The target is the transcriptional regulator MntR from Sutterella sp. AM11-39.

Target sequence: MSFASNPLIQQGTTTDHNGLTAIQADYLEIIYEELLVNGSARGCAIAKAANVTRSTVTSTMRALKEMGFIHYEPYGTITLTEKGLSTAKDLRRRRQAIEAFFTDIFGTPPQIARELADMNKHGAPDKMVSSLQRLTRFIRAHKDEWLAWERQEASEKPHA

Starting nanobody, numbered sequentially along the chain: QVQLQESGGGLVQAGGSLRLSCAASGRTDGIIVLGWFRQAPGKEREFVAAILTTRGRTKYVDSVKGRFTISRDNSKNTVYLEMNSLKPEDTAVYYCGADDDGVVTVSDEEWYGYWGQGTQVTVSS

Predicted complex (target, then binder):
């Protein structure tokens, strides 16, 4: 049975607690980066950055506008609302937190860690992401204690 | 808290090259942007170049495009400014800046929450 024939995998588009799909979250981050770098975001630049058609960008921009994340005028520039800016910054933080957890704690190869972070950044609950960040910082700060504890756990297997 | 330390400044002949380094330490895992600014005597601090920590997007002031390159080494928490074809007009104290709170544009110095002490670059004619 292949991934291509599994209806759950092909049908699944989840939204996060802000109502964003994974695609919408990616576009919001791209808009944020365009604003950071160029001071403005235009549909053609977004289309190039996302490697999609301008018509695809237009439909996504309308959805983001209707949800209150961006200010968008046809043929005009795109800007972030206060909600859009805070959400875009949160998405970057979430991606960085998840990626760091996999690379620094599990030793996951960087390209795989980036893929895992991209898949999970928009849908992971806030409390889970915060917990990953705190756990990552704790383990980094107490690495020797962590390794000693793991060795102890492995040696205490029950035989009774 | 983030601490930044610049190095690599010095005296160089016009047409020469220098490589500036900025080492970041402390709570660096939240940094969004790293940038280089410069200040010549009697002038305001001006933007030179910036790099985003995600995807490595860069921006340069027009006067250095094609001559300066900003890059980043994640394993050492270090950002570099490779300066080629230096001109006397490039003479300034060069400052490294960083921000972890998000900015509207990377060229606005008021966005940067952390600064180094600066390193002098002098280009003689």
């Amino acid at each position: 049975m292949s991934f291509a024939s599994n209806p759950l995998i092909q049908q699944g588009t989840t939204t996060d607690h802000n109502g964003l799909t994974a695609i919408q979250a990616d576009y919001l981050e791209i808009i944020y980066e365009e604003l950071l770098v160029n001071g403005s975001a235009r549909g053609c630049a977004i289309a190039k950055a996302a490697n999609v058609t301008r018509s695809t960008v237009t439909s996504t921009m309308r959805a983001l506008k209707e949800m209150g994340f961006i200010h968008y005028e046809p043929y005009g520039t795109i800007t972030l609302t206060e909600k859009g800016l805070s959400t875009a910054k949160d998405l970057r933080r979430r991606r960085q937190a998840i990626e760091a957890f996999f690379t620094d704690i599990f030793g996951t190869p960087p390209q795989i860690a980036r893929e895992l972070a991209d898949m999970n950044k928009h849908g992971a609950p806030d409390k889970m992401v915060s917990s990953l960040q705190r756990l990552t910082r704790f383990i980094r700060a107490h690495k020797d204690e962590w390794l000693a504890w793991e060795r102890q756990e492995a040696s205490e297997k029950p035989h009774a | 808290q983030v601490q930044l330390q610049e190095s690599g400044g010095g005296l160089v002949q016009a047409g020469g090259s220098l490589r500036l380094s900025c080492a970041a330490s402390g709570r660096t895992d939240g940094i969004i942007v790293l940038g280089w600014f410069r200040q010549a005597p009697g002038k305001e601090r001006e933007f030179v170049a910036a790099i985003l920590t995600t995807r490595g997007r860069t921006k340069y002031v027009d006067s250095v495009k094609g001559r300066f390159t900003i890059s980043r080494d994640n394993s050492k928490n270090t950002v570099y400014l490779e300066m080629n074809s230096l001109k006397p007009e490039d003479t300034a104290v060069y400052y490294c800046g960083a921000d972890d709170d998000g900015v509207v544009t990377v060229s606005d110095e008021e966005w940067y929450g952390y600064w180094g002490q600066g390193t002098q670059v002098t280009v003689s004619s």

The structures here are computed rather than measured, so read every effect on binding as a prediction.

What happens when the starting nanobody, our first baseline, takes p.Leu52Lys and p.Lys59Arg in CDR2? The pair is predicted to weaken binding greatly. In the baseline, Leu52 rests against target Glu33, Leu36 and Val37, while Lys59 lies against Val37 and hydrogen-bonds to its backbone. The variant cannot be placed reliably on the target, so its contacts are unknown. Bringing a charge into the largely nonpolar surroundings of position 52 is a plausible cost, though either substitution could contribute.

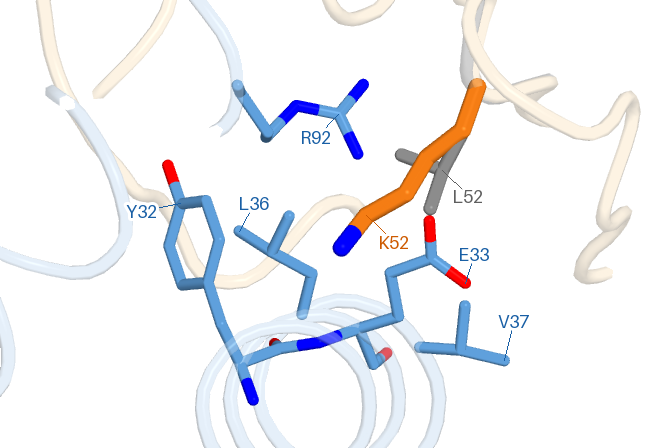
The p.Leu52Lys variant is laid onto the baseline pose, with the old side chain gray, the new one orange, and target Tyr32, Glu33, Leu36, Val37 and Arg92 blue. Only one of the repeated predictions is pictured each time, with dashes for its possible hydrogen bonds; only those that persist from model to model count as bonds in the text.

How does p.Leu52Ala in CDR2 fare with p.Thr105Ser in CDR3? This variant scores far below the baseline, and no dependable binding geometry emerges. Alanine is nonpolar but too short to cover target Leu36 and Val37 as leucine does. Binder Thr105 only grazes target Leu35, Leu36 and Gly39, so lost packing at position 52 seems the likelier cause.

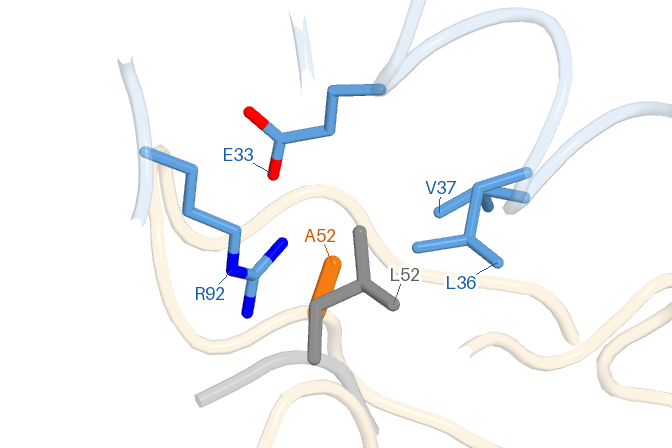
The p.Leu52Ala substitution is shown with target Glu33, Leu36, Val37 and Arg92.

What follows from p.Arg57His in CDR2 and p.Asp101Ser in CDR3? Together they are computed to be strongly unfavorable. In the baseline, Arg57 forms a salt bridge with target Glu34, and Asp101 forms one with target Lys89. The variant's placement is uncertain, but neither a mostly uncharged histidine nor a neutral serine would be expected to preserve such pairing. The cost of each loss cannot be separated.

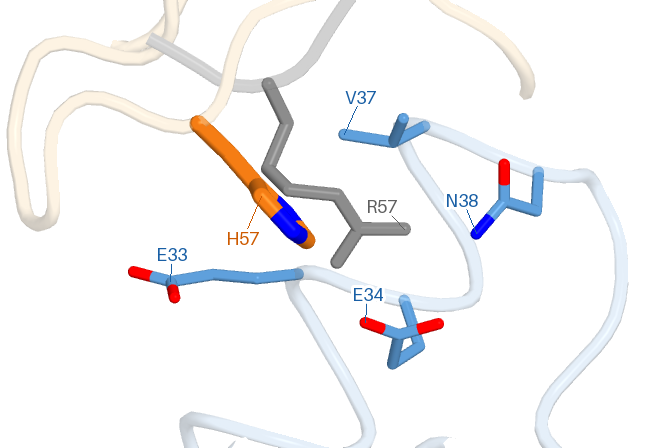
The p.Arg57His substitution appears beside target Glu33, Glu34, Val37 and Asn38.

And if the same positions take p.Arg57Thr and p.Asp101Glu? Binding is predicted to weaken, though less severely, and again the model settles on no clear arrangement. Glutamate keeps the negative charge that pairs with target Lys89, whereas threonine has neither the charge nor the reach to pair with target Glu34. Both variants remove binder Arg57, which suggests that it matters without proving it.

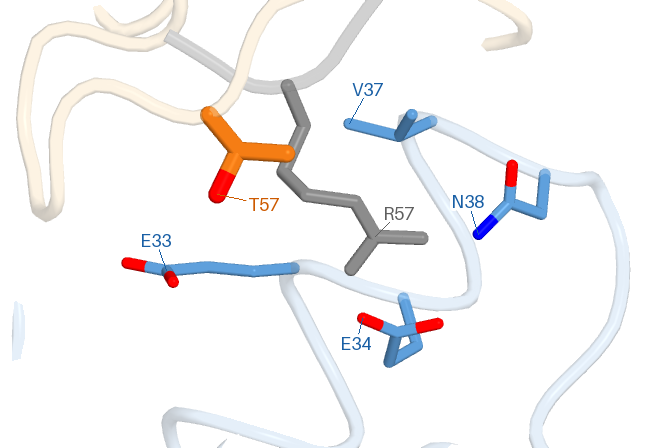
Target Glu33, Glu34, Val37 and Asn38 are drawn around p.Arg57Thr.

What is the effect of p.Arg55Asp in CDR2 with p.Val106Ile in CDR3? The combination is predicted to destabilize the complex severely. Baseline Arg55 lies against target Ile30 and Glu33, forming a salt bridge with the latter. Binder Val106 nestles against target Leu36, and their backbones share a hydrogen bond. With no trustworthy model of the variant complex, we can only infer that aspartate may repel Glu33, or that the larger isoleucine may crowd the backbone pairing.

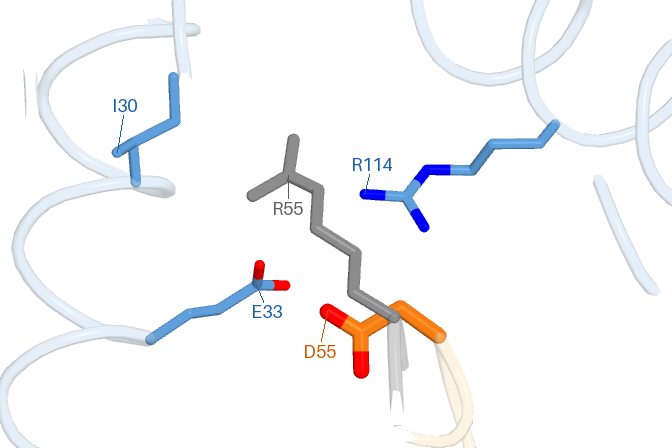
The p.Arg55Asp substitution is shown with target Ile30, Glu33 and Arg114.

What does p.Val103Trp in CDR3 do on its own? It scores level with the baseline and is not kept. Valine only brushes target Leu36, while tryptophan's broad ring reaches target Leu85 and rests against it. Adding a nonpolar contact here is not enough to improve predicted binding.

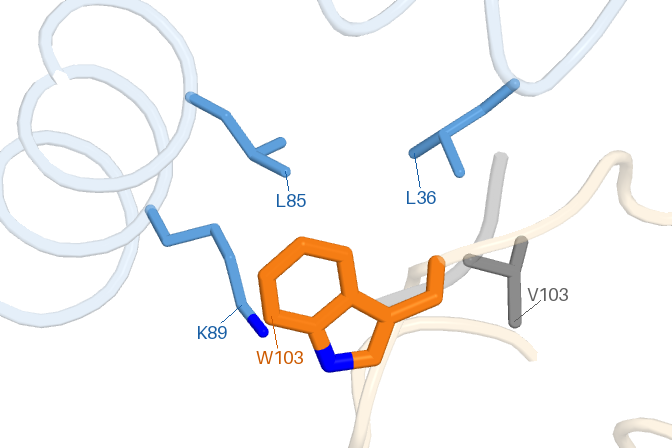
Target Leu36, Leu85 and Lys89 are drawn around p.Val103Trp.

How does the design respond to p.Gly102Arg and p.Val106Pro, both in CDR3? Predicted binding falls sharply, and the variant has no well-defined position on the target. Proline lacks an amide hydrogen and restricts the backbone, so it could disrupt the main-chain bond between Val106 and target Leu36. Binder Gly102 sits just within reach of target Tyr32 and Lys89, where arginine would add bulk and a positive charge near the lysine. Either change could explain the result.

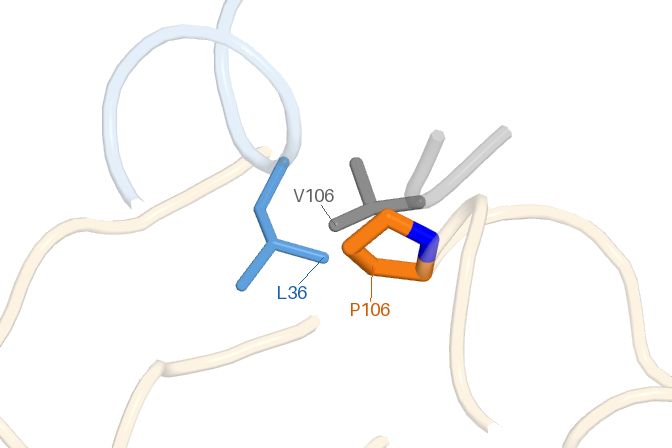
The p.Val106Pro substitution appears next to target Leu36.

What about p.Ile32Gln in CDR1 with p.Arg55Val in CDR2? The variant scores far below the baseline. Binder Ile32 leans on target Arg92, a contact that polar glutamine may make less well. Valine at position 55 cannot keep the salt bridge to target Glu33, and its branching near the backbone may suit the loop poorly. These remain inferences, since the variant's modeled contacts are too uncertain to read.

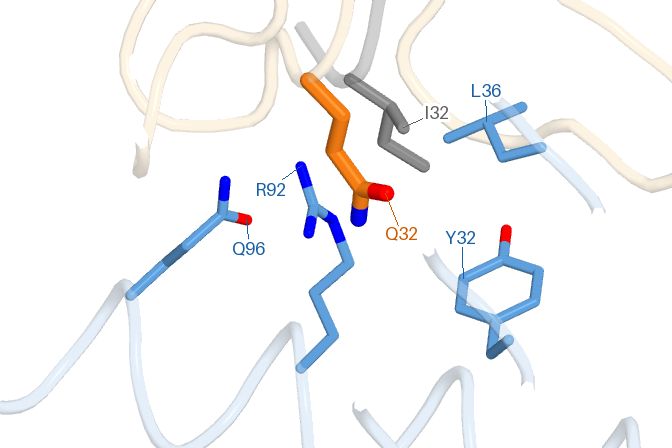
The p.Ile32Gln substitution is shown with target Tyr32, Leu36, Arg92 and Gln96.

Where does p.Val104Ser in CDR3 leave the design? It is predicted to strengthen binding, and this variant becomes the baseline. Valine and serine alike make only glancing contact with target Leu36, so the contacts do not explain the gain. A small polar side chain may simply suit this part of the loop better.

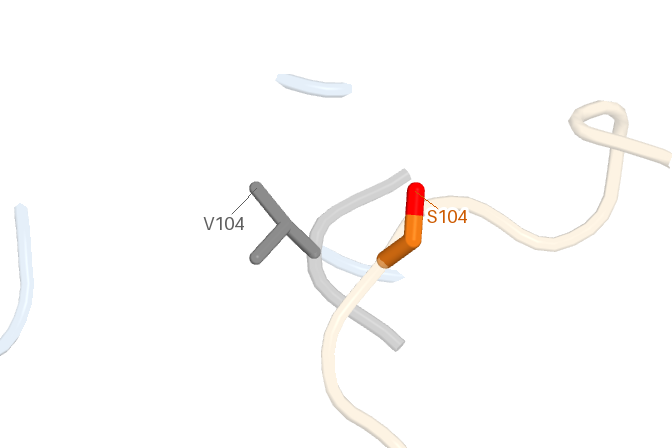
The p.Val104Ser substitution is shown with no target residue near enough to be drawn.

What comes of adding p.Val33Ala in CDR1 and p.Val103Asn in CDR3? The pair is computed to be favorable, and both substitutions are carried forward. Binder position 33 has no persistent target contact before or after. At position 103, a valine that skims target Lys89 gives way to an asparagine that hydrogen-bonds to it, while binder Asp101 loses its salt bridge to that lysine. An amide oxygen is a good partner for lysine, which may explain the gain, but an indirect effect of Ala33 cannot be excluded.

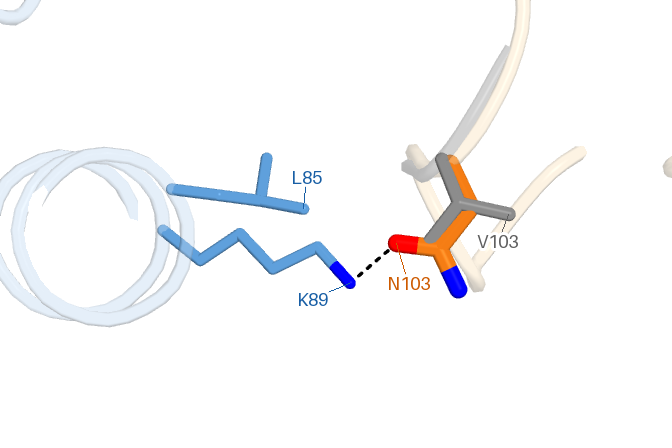
Target Leu85 and Lys89 are drawn beside p.Val103Asn.

How do p.Thr54Asn in CDR2 and p.Asp101Lys in CDR3 compare with this baseline? They are predicted to stabilize the complex, and both join the baseline. Thr54 hydrogen-bonds to target Arg92 and lies against Arg92 and Arg95. Asn54 gives up that bond but extends the packing to target Gln96. Position 101 keeps a backbone hydrogen bond to target Lys89 despite the charge reversal, suggesting that an acidic side chain is unnecessary there. Binder Thr105 also gains a hydrogen bond to the backbone of target Leu36. The loops may fit better overall, but neither substitution can be credited alone.

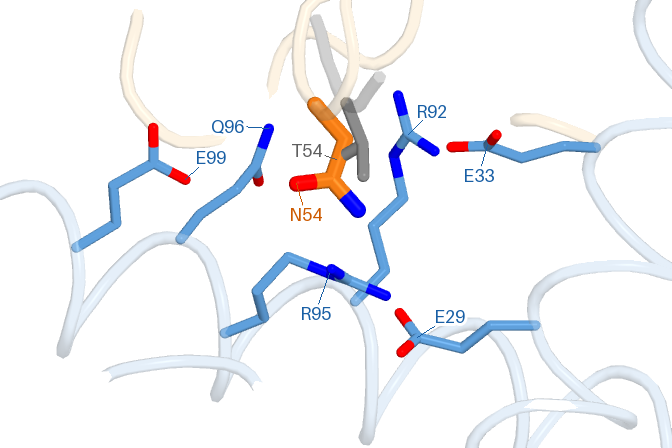
The p.Thr54Asn substitution appears among target residues including Arg92, Arg95 and Gln96.

What does p.Thr105Val in CDR3 change? Predicted binding stays about the same, and the baseline stands. Valine resembles threonine in shape but has a methyl group in place of the hydroxyl. The hydrogen bond to the backbone of target Leu36 disappears, and the side chain settles against target Gly39, perhaps an even trade.

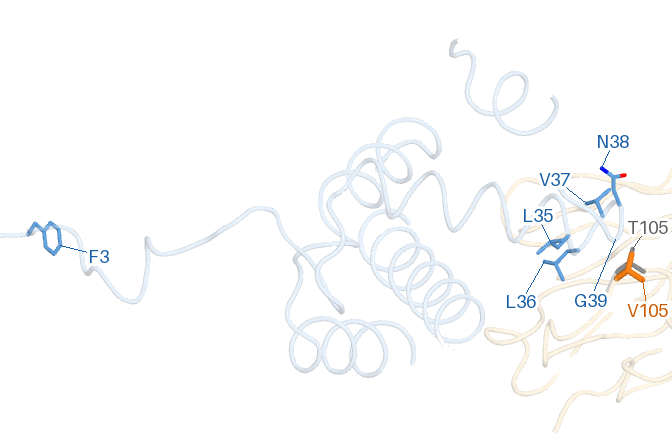
The p.Thr105Val substitution is shown with target Phe3 and the stretch from Leu35 to Gly39.

What if p.Asn54Ala in CDR2 accompanies p.Thr105Val? The pair is computed to be roughly neutral and is not adopted. Ala54 still meets target Arg92 but no longer reaches Arg95 or Gln96, and Val105 again swaps the bond to target Leu36 for contact with Gly39. Binder Thr53 gains a hydrogen bond to target Arg92, which may offset any losses.

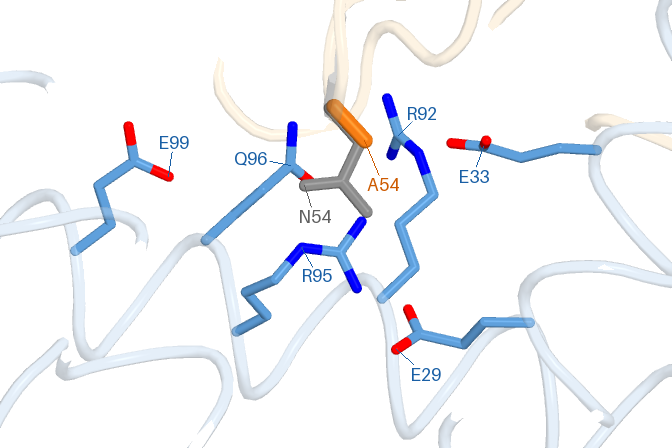
Target residues including Arg92, Arg95 and Gln96 are drawn around p.Asn54Ala.

How does p.Leu52Arg in CDR2 fare alone? It is predicted to weaken binding drastically. Leucine's fit against target Glu33, Leu36 and Val37 gives way to a complex that cannot be modeled with confidence. Although arginine might seem a match for Glu33, its long, charged side chain probably suits the adjoining nonpolar surface poorly. This variant isolates position 52 and agrees with the earlier lysine and alanine variants.

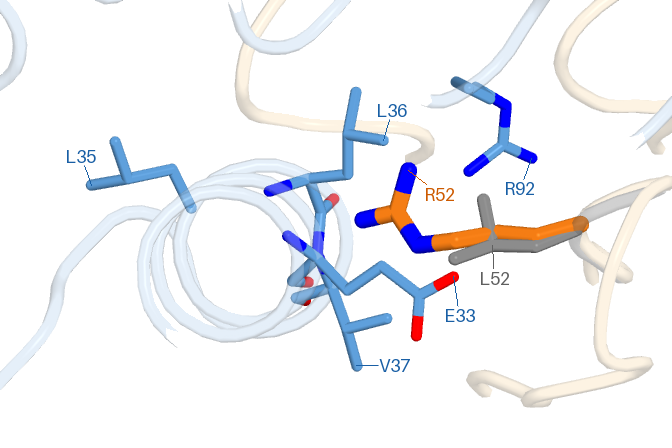
The p.Leu52Arg variant is laid onto the baseline pose beside target Glu33, Leu35, Leu36, Val37 and Arg92.

What results from pairing p.Thr105Val with p.Trp111Gly in CDR3? The variant scores about even with the baseline, which is retained. Val105 once more touches target Gly39 in place of threonine's bond to Leu36. Neither tryptophan nor glycine at binder position 111 makes lasting contact with the target, which may be why removing so large a side chain has little computed effect.

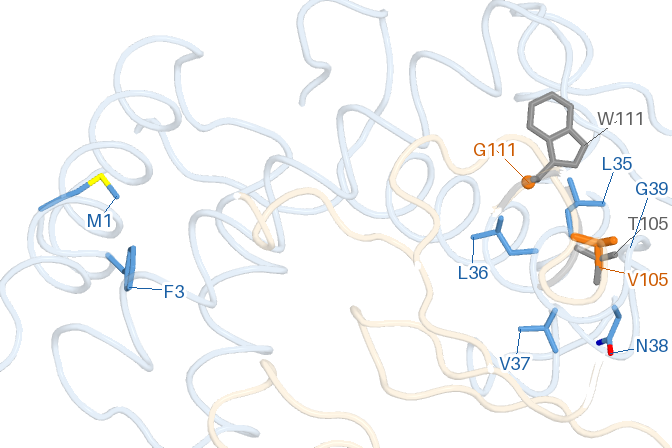
The variant with p.Thr105Val and p.Trp111Gly is shown with target Met1, Phe3 and Leu35 through Gly39.

What happens with p.Ile32Tyr in CDR1 and p.Arg55Gln in CDR2? Predicted binding is essentially unchanged, so neither is kept. The new tyrosine preserves isoleucine's packing and backbone hydrogen bond with target Arg92, and also reaches the target's Tyr32 and Lys89. In the current baseline, Arg55 forms a salt bridge with target Asp118 but sits near the like charge of target Arg95. Gln55 sheds both the attraction and the repulsion, merely grazing target Glu33. Binder Thr53 also gains a hydrogen bond to Arg92, and the gains and losses may cancel.

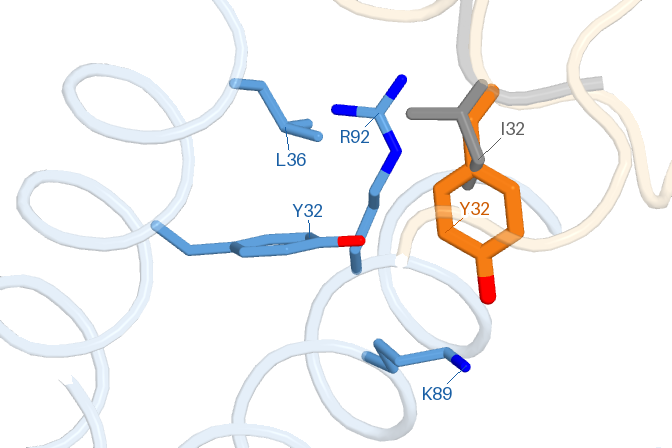
The binder's p.Ile32Tyr appears with the target's Tyr32, Leu36, Lys89 and Arg92.

How do p.Asp29Tyr in CDR1 and p.Gly102Asp in CDR3 affect the complex? They are computed to be highly unfavorable. Asp29's salt bridge to target Arg137 is replaced by tyrosine contacts with target Ala100 and Arg140, including a hydrogen bond to the latter. Gly102's backbone bond to target Tyr32 is lost, and the aspartate lies against target Leu85 and Lys89, forming a salt bridge with the lysine.

The changes spread. Binder Ile31 gains a backbone bond to target Gln96, binder Thr53 bonds to target Arg92, and binder Ile32 shifts its packing from Arg92 to target Tyr32. Binder Lys101 and Thr105 lose their hydrogen bonds to target Lys89 and Leu36, respectively. The new contacts seem to come at the expense of how CDR3 is seated, though either substitution could be responsible.

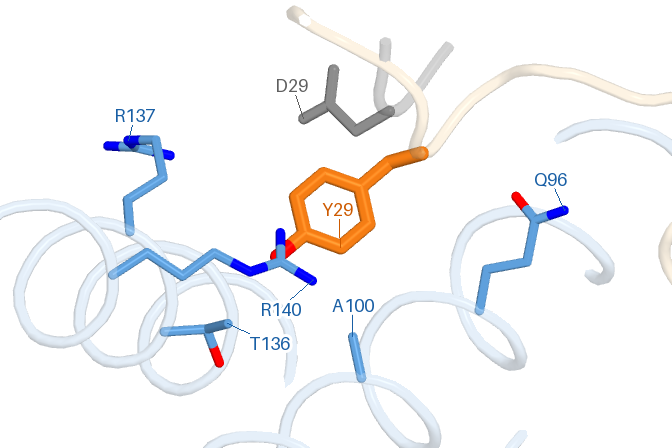
The p.Asp29Tyr substitution is shown with target Gln96, Ala100, Thr136, Arg137 and Arg140.

What does p.Asn54Ala in CDR2 do by itself? It scores on a par with the baseline and is not carried forward. Alanine keeps contact with target Arg92 and loses Arg95 and Gln96, while binder Thr105 loses its bond to the backbone of target Leu36. Asparagine's extra reach thus appears dispensable, and the earlier gain may owe more to p.Asp101Lys or to the removal of Thr54.

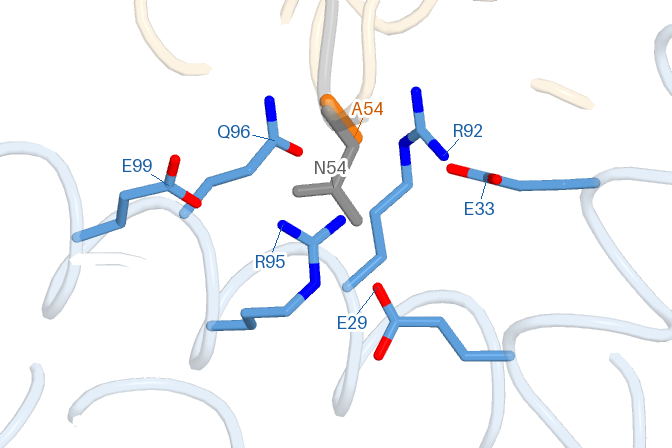
The p.Asn54Ala substitution appears with target Glu29, Glu33, Arg92, Arg95, Gln96 and Glu99.

The best design overall carries p.Val33Ala, p.Thr54Asn, p.Asp101Lys, p.Val103Asn and p.Val104Ser. It scores far above the starting nanobody, and its interface is predicted with confidence.

Final sequence: QVQLQESGGGLVQAGGSLRLSCAASGRTDGIIALGWFRQAPGKEREFVAAILTNRGRTKYVDSVKGRFTISRDNSKNTVYLEMNSLKPEDTAVYYCGADDKGNSTVSDEEWYGYWGQGTQVTVSS

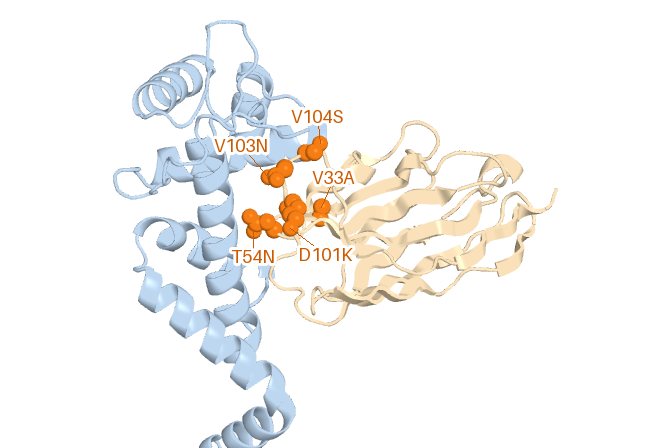
The whole final complex is shown with the target pale blue, the binder pale orange, and side chains that differ from the start as orange spheres.

For this target, the predictions favor nonpolar cover over its Leu36 and Val37, surrounded by polar contacts. Binder Leu52 has the clearest support. Binder Val106 and Lys59 rest on the same patch and bond to its backbone, and Arg57 supplies a long, positive partner for target Glu34, though the evidence for these comes from paired substitutions. In the final model, binder Asp29, Arg55 and framework Lys76 also pair with target Arg137, Asp118 and Glu99, respectively.

Along the target helix bearing Lys89 and Arg92, the predictions favor a sizable packing residue at binder position 32, glycine at 102, a hydrogen-bonding side chain such as asparagine at 103, and a small polar one at nearby 104. Binder positions 54, 105 and 111 tolerate some change, and 101 need not be acidic. The predictions argue against charging or shrinking position 52 and, less directly, against removing Arg57, enlarging Gly102, replacing Val106, or putting aspartate or valine at 55. They favor preserving the fit of the loops over adding contacts that disturb it.